# Mutations in a minibinder for a bacterial glyoxalase-family protein

A lone tyrosine, set on a strand in a site rich in methionine, marked the surface addressed in this series. The target was a bacterial glyoxalase/fosfomycin resistance/dioxygenase domain-containing protein, and its partner was a helical minibinder of 75 residues.

Target sequence: MKINPYLIFNGDCKAAFTFYAQALQGKLEAMMSFGETPAAEHVPKEHHHLIIHTCLKVGDQMLMASDTTPDRPTPGMSGCSISLNVDSVAEADRVFNALAEGGKVEMPLEATFWAARFGMLVDKFGVAWMVNCEKDQ

Starting binder sequence: SETKAEKRRRSKRLKRIVVRMIKRYIKEEKKKIKDRKELKFAFIRALAAGMAFLHEQGLNPEDKDFLNDLAGVVD

Predicted complex (target, then binder):
């Protein structure tokens, strides 16, 4: 069984996933606009630049996303966070700072009773993240 | 591990299956959905789901033959 998050944006998909590719050091497997697919026949030309599908590969894991169409807006992301479990304090510090750029830190990345590092943020696209690095045992 | 030739054959096979499934799905939805706008959205969602499936199989949906086979499906 695999679990792959699929995010829906209101027009920010390309910018968000380009940012995540850099922040997570992942590879964009595709970034397909409506205009590049048969869906172009069904949306106005001013919306052809919106993303019908993108996939970001991080190791053996994938995040995927689309833009919704303007006549079907999403209310934005709430009540959900993506938790990153990283292997080192250095990687935790790096990825937290990268994702927090232009966003809002909800809980500073610090040591806790359960983790060598834990922090919470909402990025500049409104996506919530948690970063966790377990203590060495 | 899978060779390049094996991956190409698997890619072609799975893309044909996805095309067939999307066409069948839209054919059935045409019987239920009278609002043309809703039928178009059903196609958009089915296309995005097919692309996600291909990625989950380690395949790339940026393929002219695959995309062209899905042109005009909604009529």
């Amino acid at each position: 069984m695999k679990i792959n998050p699929y995010l829906i944006f209101n027009g920010d998909c390309k910018a968000a996933f380009t940012f995540y590719a850099q922040a997570l050091q992942g590879k964009l497997e595709a970034m397909m606009s409506f205009g590049e697919t048969p869906a172009a026949e069904h949306v106005p030309k001013e919306h052809h630049h919106l993303i019908i599908h993108t996939c970001l590969k991080v190791g053996d894991q994938m995040l995927m996303a689309s833009d919704t169409t303007p006549d079907r807006p999403t209310p934005g992301m709430s009540g959900c966070s993506i938790s990153l479990n990283v292997d080192s304090v250095a990687e935790a510090d790096r990825v937290f700072n990268a994702l927090a750029e232009g966003g809002k830190v909800e809980m500073p990345l610090e040591a806790t009773f359960w983790a060598a590092r834990f922090g919470m943020l909402v990025d500049k696209f409104g996506v919530a993240w948690m970063v966790n690095c377990e203590k060495d045992q | 591990s899978e060779t390049k030739a094996e991956k190409r054959r698997r890619s072609k096979r799975l893309k044909r299956i996805v095309v067939r499934m999307i066409k069948r799905y839209i054919k059935e939805e045409k019987k239920k959905i009278k609002d043309r706008k809703e039928l178009k959205f059903a196609f958009i969602r089915a296309l995005a789901a097919g692309m996600a499936f291909l990625h989950e199989q380690g395949l790339n949906p940026e393929d002219k033959d695959f995309l062209n086979d899905l042109a005009g499906v909604v009529d």

However plausible, all structures and binding effects described here were computed and not measured. Each design carried one new mutation in the incumbent, meaning the best binder up to that point, and was compared with it. Mutated positions always belong to the binder.

## Design 1: P61->D

Introduced into the binder, P61->D gave a predicted affinity that was severely compromised. P61 lay in a loop and only grazed target M32, and the aspartate variant could not be placed reliably on the target. So light a contact hardly explained the loss, although proline restricts the backbone and may have held the loop in shape. The starting binder remained the incumbent.

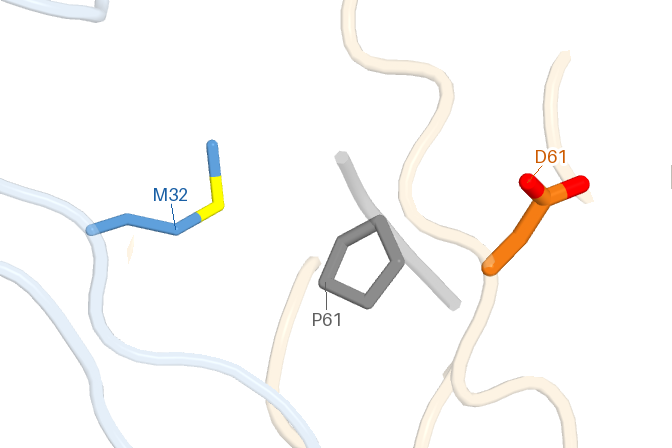
P61->D is overlaid on the earlier design's pose near target M32, with the old side chain in gray, the new one in orange and the target in blue. Dashes in these pictures mark polar contacts in a single prediction; the discussion ignores those that don't recur across predictions.

## Design 2: K40->T

With the incumbent as the baseline, K40->T left modelled affinity essentially unchanged. In helix 2, threonine rested against target H42 as lysine had. Elsewhere, binder E38 lost its salt bridge to target R72, and binder F43 and M51 parted from target H42 and T37, respectively, at no evident net cost. The lysine's length and charge seemed dispensable, but the mutation was not retained.

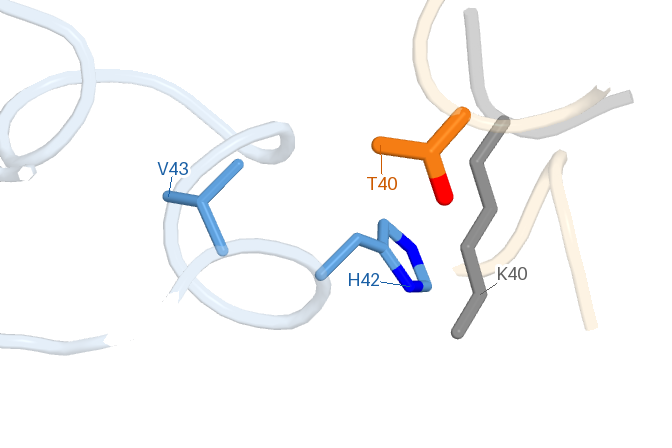
K40->T is shown beside target H42 and V43.

## Design 3: A52->E

Predicted binding after A52->E was worse than that of the incumbent. The methyl group of A52, in helix 2, had leaned on target Y6, whereas the variant had no dependable bound arrangement. A larger, charged side chain was probably difficult to accommodate against the aromatic ring. Alanine was kept.

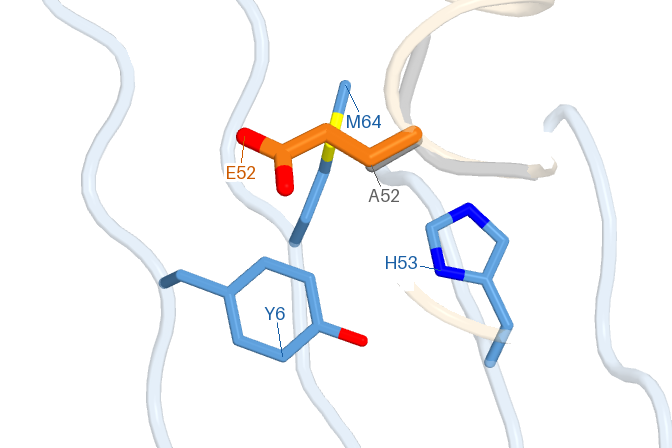
A52->E is shown with target Y6, H53 and M64.

## Design 4: H55->Q

Once in the binder, H55->Q improved the computed affinity. Both side chains at this helix 2 position hydrogen-bonded to target H53 and lay against target H53 and C55. Binder M51 exchanged target T37 for I52, binder L67 left target M32, and binder E62 came near the like-charged target E36.

The direct contacts did not explain the gain, but a flexible amide may have supplied the hydrogen bond with less crowding than a rigid ring. This design became the incumbent.

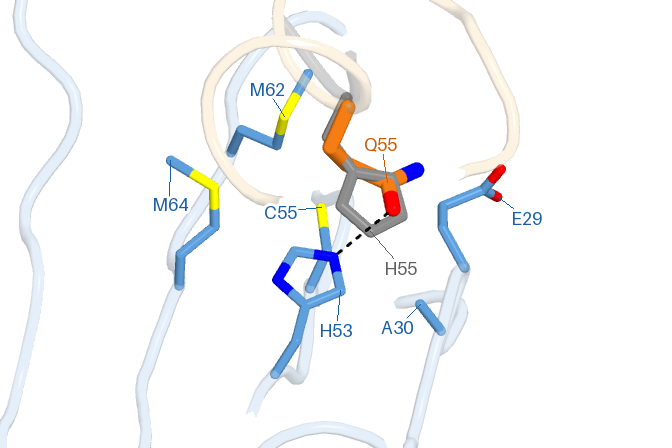
H55->Q is shown among target H53, C55, M62 and M64.

## Design 5: M51->E

Relative to the incumbent, M51->E sharply lowered the expected affinity. From helix 2, methionine had nestled against M32, I52 and H53 on the target's strands, and no trustworthy complex emerged with glutamate. Burying a carboxylate among largely nonpolar neighbors is costly, which suggested that the position needed a hydrophobic side chain. The mutation was discarded.

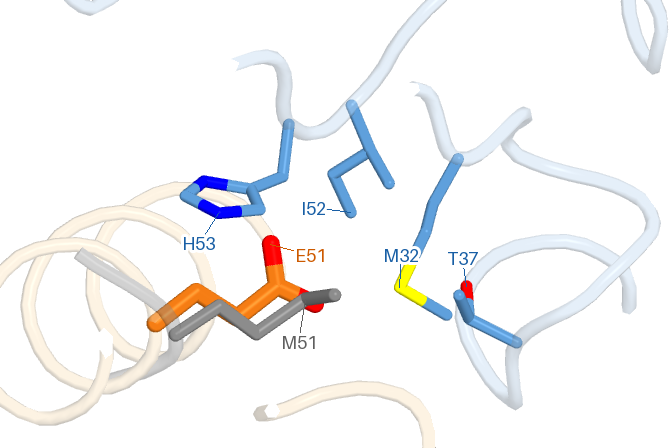
M51->E is overlaid on the earlier design's pose, with target M32, T37, I52 and H53.

## Design 6: K40->E

Modelled binding after K40->E was better than that of the incumbent. Lysine had simply rested against target H42, while glutamate preserved that contact and added a hydrogen bond to the same residue. A carboxylate is a good acceptor for a histidine NH group. Since removing the positive charge with threonine had made little difference, the new bond was the likelier source of the gain. K40->E was carried forward alongside H55->Q.

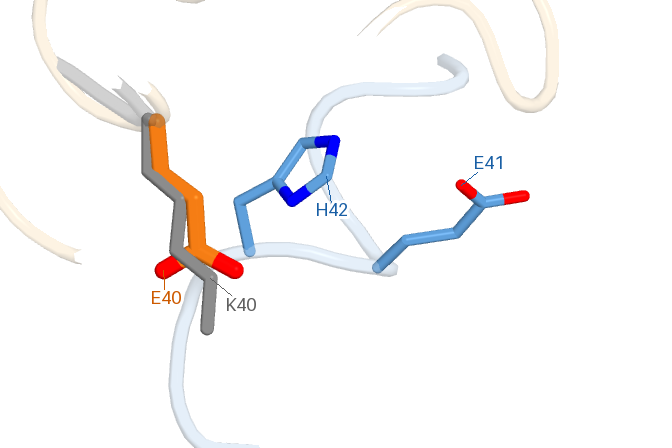
K40->E is shown next to target E41 and H42.

## Design 7: E62->F

Placed in the binder, E62->F compromised the predicted affinity. The loop glutamate had touched target M32 while lying close to the negative charge of target E36. Phenylalanine removed that pairing and met target A30 as well as M32, but binder A52 lost contact with target M64. The ring may have disturbed the seating of helix 2 enough to outweigh any relief from repulsion. E62 stayed.

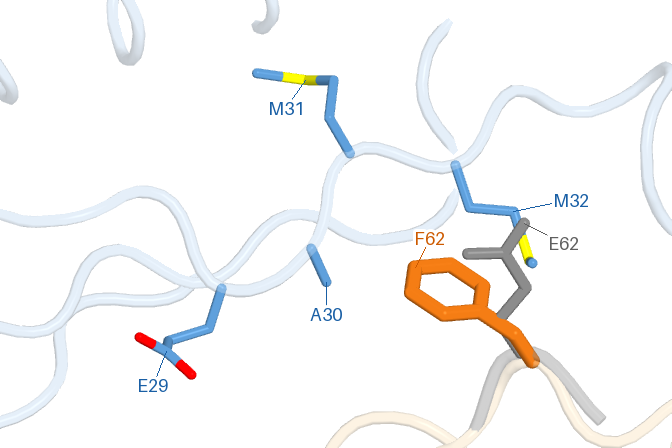
E62->F is shown with target E29, A30, M31 and M32.

## Design 8: F41->I

Against the incumbent baseline, F41->I reduced computed affinity for the target. Both residues contacted target R72 from helix 2, and the variant also gained a salt bridge between binder K37 and target D71. An aromatic face can interact favorably with arginine's guanidinium group, an option that isoleucine lacks and a possible reason for the decline. Phenylalanine was retained.

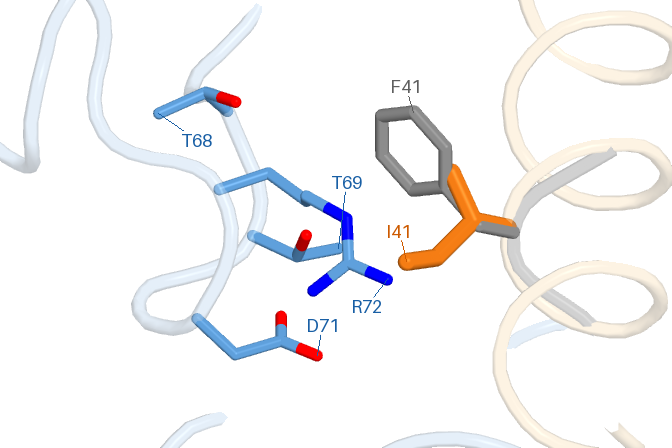
F41->I is shown near target T68, T69, D71 and R72.

## Design 9: E40->Y

Binding after E40->Y was predicted to be far worse than that of the incumbent. Tyrosine still lay against target H42 but did not reproduce glutamate's hydrogen bond, and binder A52 separated from target M64. This supported a role for the bond, although the size of the loss hinted that the bulky ring carried a penalty of its own. E40 remained in place.

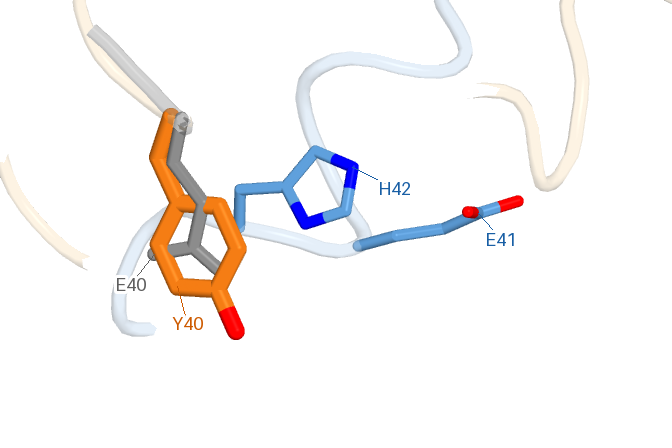
E40->Y is shown beside target E41 and H42.

## Design 10: Q55->H

Introduced into the incumbent, the reversion Q55->H gave a weaker modelled affinity. By this stage glutamine lay against target H53, C55 and M64. Histidine kept the hydrogen bond to H53, but its packing was confined to C55. Binder I44 and M51 picked up target I52 and T37, respectively, while binder D75 approached the similarly charged target E41. The outcome agreed with the earlier comparison of these two residues, and glutamine was kept.

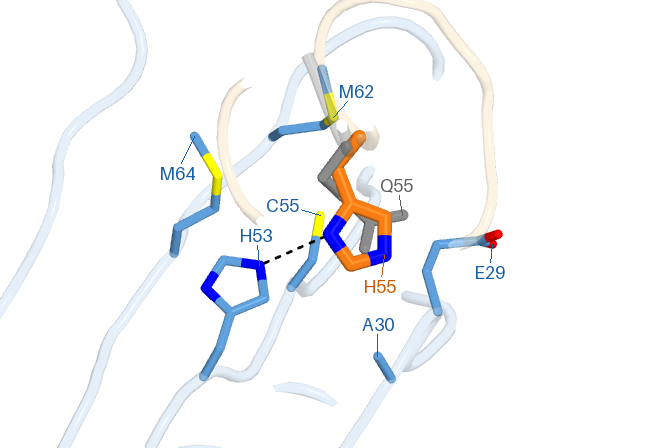
Q55->H is shown with target H53, C55, M62 and M64.

## Design 11: R36->K

With the incumbent as the reference, R36->K held predicted affinity at about baseline. The helix 2 arginine had only brushed target H42, and lysine made no persistent contact with the target. A charge-preserving exchange at the margin of the interface presumably had little to disturb. The incumbent was unchanged.

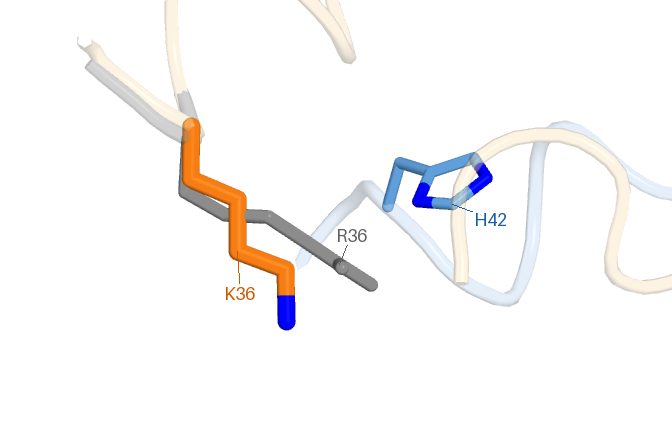
R36->K is shown near target H42.

## Design 12: Q55->S

Computed binding after Q55->S was on par with that of the incumbent. Serine maintained the hydrogen bond to target H53 and the contact with target C55, but gave up the packing against H53 and M64. Binder P61 settled against target A30 and M32, perhaps in compensation.

Serine and histidine thus had the same direct partners yet fared differently, suggesting that the position suited a hydrogen-bonding group without a rigid ring. Q55 was retained.

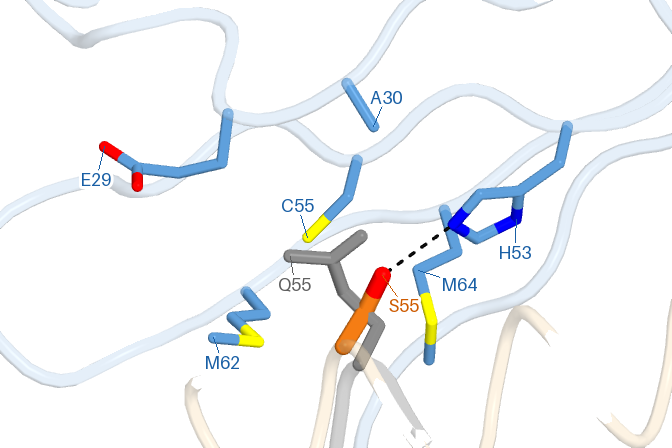
Q55->S is shown among target A30, H53, C55 and M64.

## Design 13: A48->L

Built into the binder, A48->L diminished the expected affinity. A48, in helix 2, had made only glancing contact with target Y6 and I52. Leucine engaged Y6 more fully, and binder L67 regained target M32. These added contacts did not account for the decline, though the larger side chain may have kept the helix from lying comfortably on the strands. The mutation was dropped.

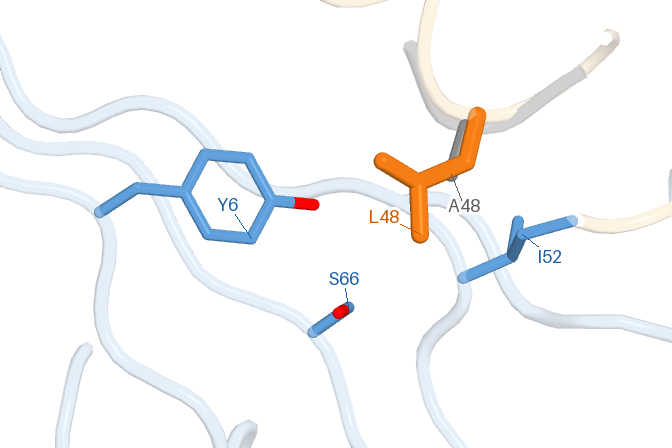
A48->L is shown with target Y6, I52 and S66.

## Design 14: M51->G

Compared with the incumbent, M51->G greatly lowered predicted affinity. Glycine removed the side chain that had reached target M32, I52 and H53, and the variant's position on the target became uncertain. Together with the glutamate result, this pointed to a need for hydrophobic bulk, although glycine may also have destabilized helix 2. Methionine was kept.

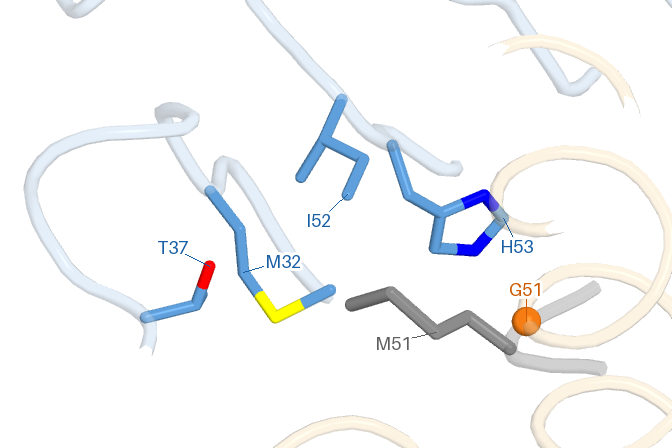
M51->G is shown with target M32, T37, I52 and H53.

## Design 15: E38->D

Modelled binding after E38->D surpassed that of the incumbent. Aspartate, shorter by a methylene group, preserved the salt bridge from helix 2 to target R72, and neighboring binder K37 gained a backbone hydrogen bond to that arginine. The shorter acid may have drawn R72 closer to the helix. E38->D joined K40->E and H55->Q in the incumbent.

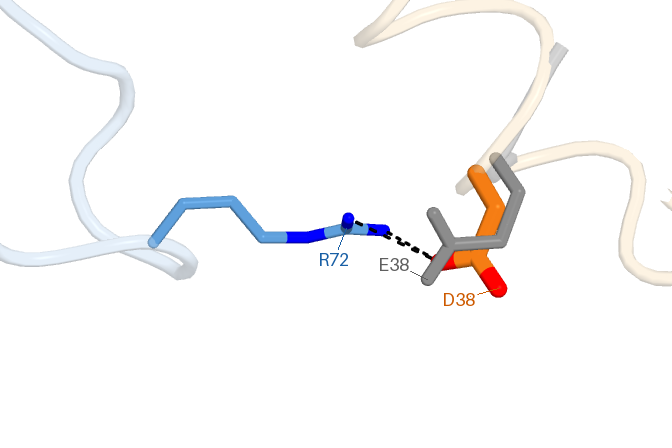
E38->D is shown beside target R72.

## Design 16: E56->H

Added to the binder, E56->H gave a poorer computed affinity. The helix 2 glutamate had rested on target M64, and histidine touched both M64 and target N4. Binder A52, one helical turn away, lost its contacts with target Y6 and M64. The ring may therefore have gained its new partner by displacing the close fit around A52. E56 was retained.

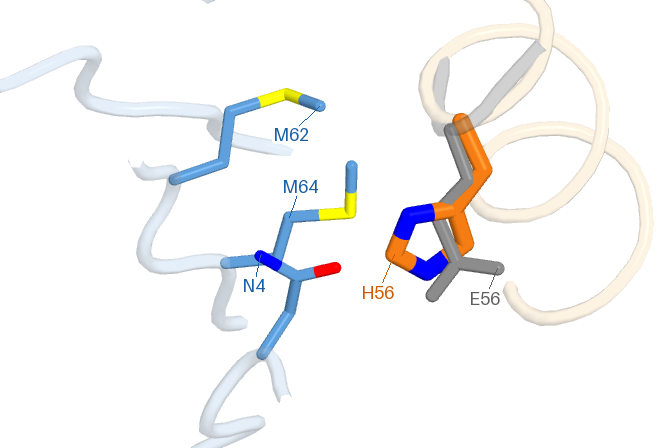
E56->H is shown with target N4, M62 and M64.

## Design 17: A48->F

With the incumbent as the baseline, A48->F lowered modelled affinity. Where alanine had skimmed target Y6 and I52, phenylalanine reached target I8, F34, I52 and S66. Binder L47, M51 and P61 gained target A39, T37 and M32, respectively. However, binder M51 lost target M32, and binder G72 lost its backbone hydrogen bond to target E41. As with leucine, extra bulk appeared to cost more in overall fit than it returned locally. A48 stayed.

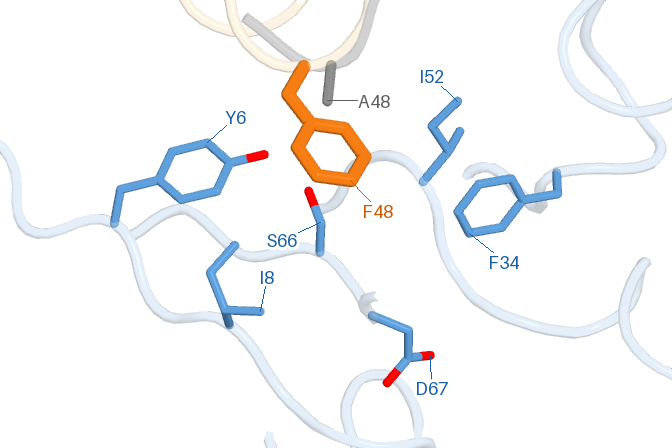
A48->F is shown among target Y6, I8, F34, I52 and S66.

## Design 18: A52->M

Predicted binding after A52->M fell short of that of the incumbent. Methionine met target Y6 and M64 just as alanine had, so the contacts offered no clear explanation. Because a charged and a nonpolar replacement had both fared worse than alanine, limited space was the simplest inference. The mutation was not adopted.

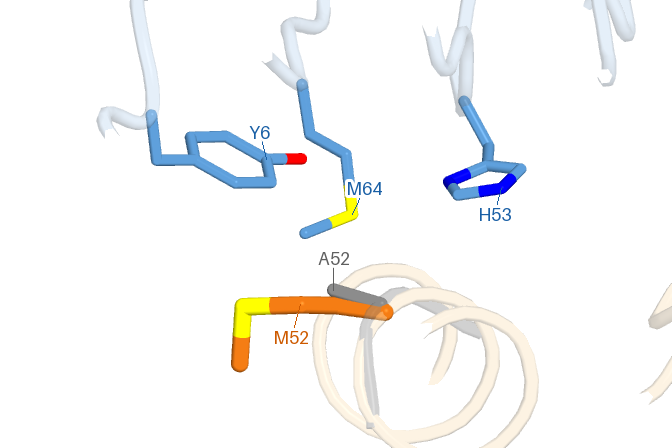
A52->M is shown with target Y6, H53 and M64.

## The final binder: E38->D, K40->E and H55->Q

Design 15 was the best overall. Its predicted binding was far better than that of the starting binder, and its interface was modelled with confidence.

Final binder sequence: SETKAEKRRRSKRLKRIVVRMIKRYIKEEKKKIKDRKDLEFAFIRALAAGMAFLQEQGLNPEDKDFLNDLAGVVD

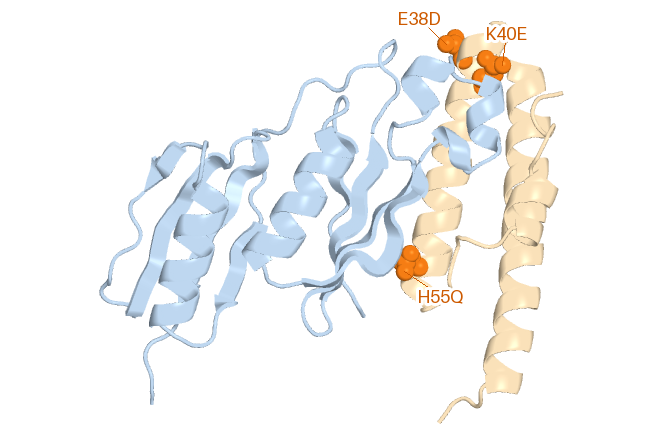
The whole final complex is shown with the target in pale blue, the binder in pale orange and the side chains that differ from the start as orange spheres.

## What the target wanted from a binder

The predictions favored a helix with a closely fitted nonpolar center. Binder M51 supplied hydrophobic bulk against target M32, I52 and H53, while positions 48 and 52, near target Y6, did best as alanine. Binder F43, I44 and L47 extended this face but were never varied.

Around that center, the models preferred a short acid at binder position 38 and an aromatic ring at 41, both facing target R72. They also favored glutamate at 40, hydrogen-bonded to target H42, and glutamine or serine at 55, hydrogen-bonded to target H53. Binder E56, P61 and E62 each outperformed the one replacement tried.

The changes to avoid, by these predictions, were an acid or glycine at 51, larger side chains at 48 or 52, aspartate in place of the loop proline, and the ring-bearing residues tried at 40, 55, 56 and 62. Extra contact alone was a poor guide, and the modelled gains came from modest exchanges among polar residues.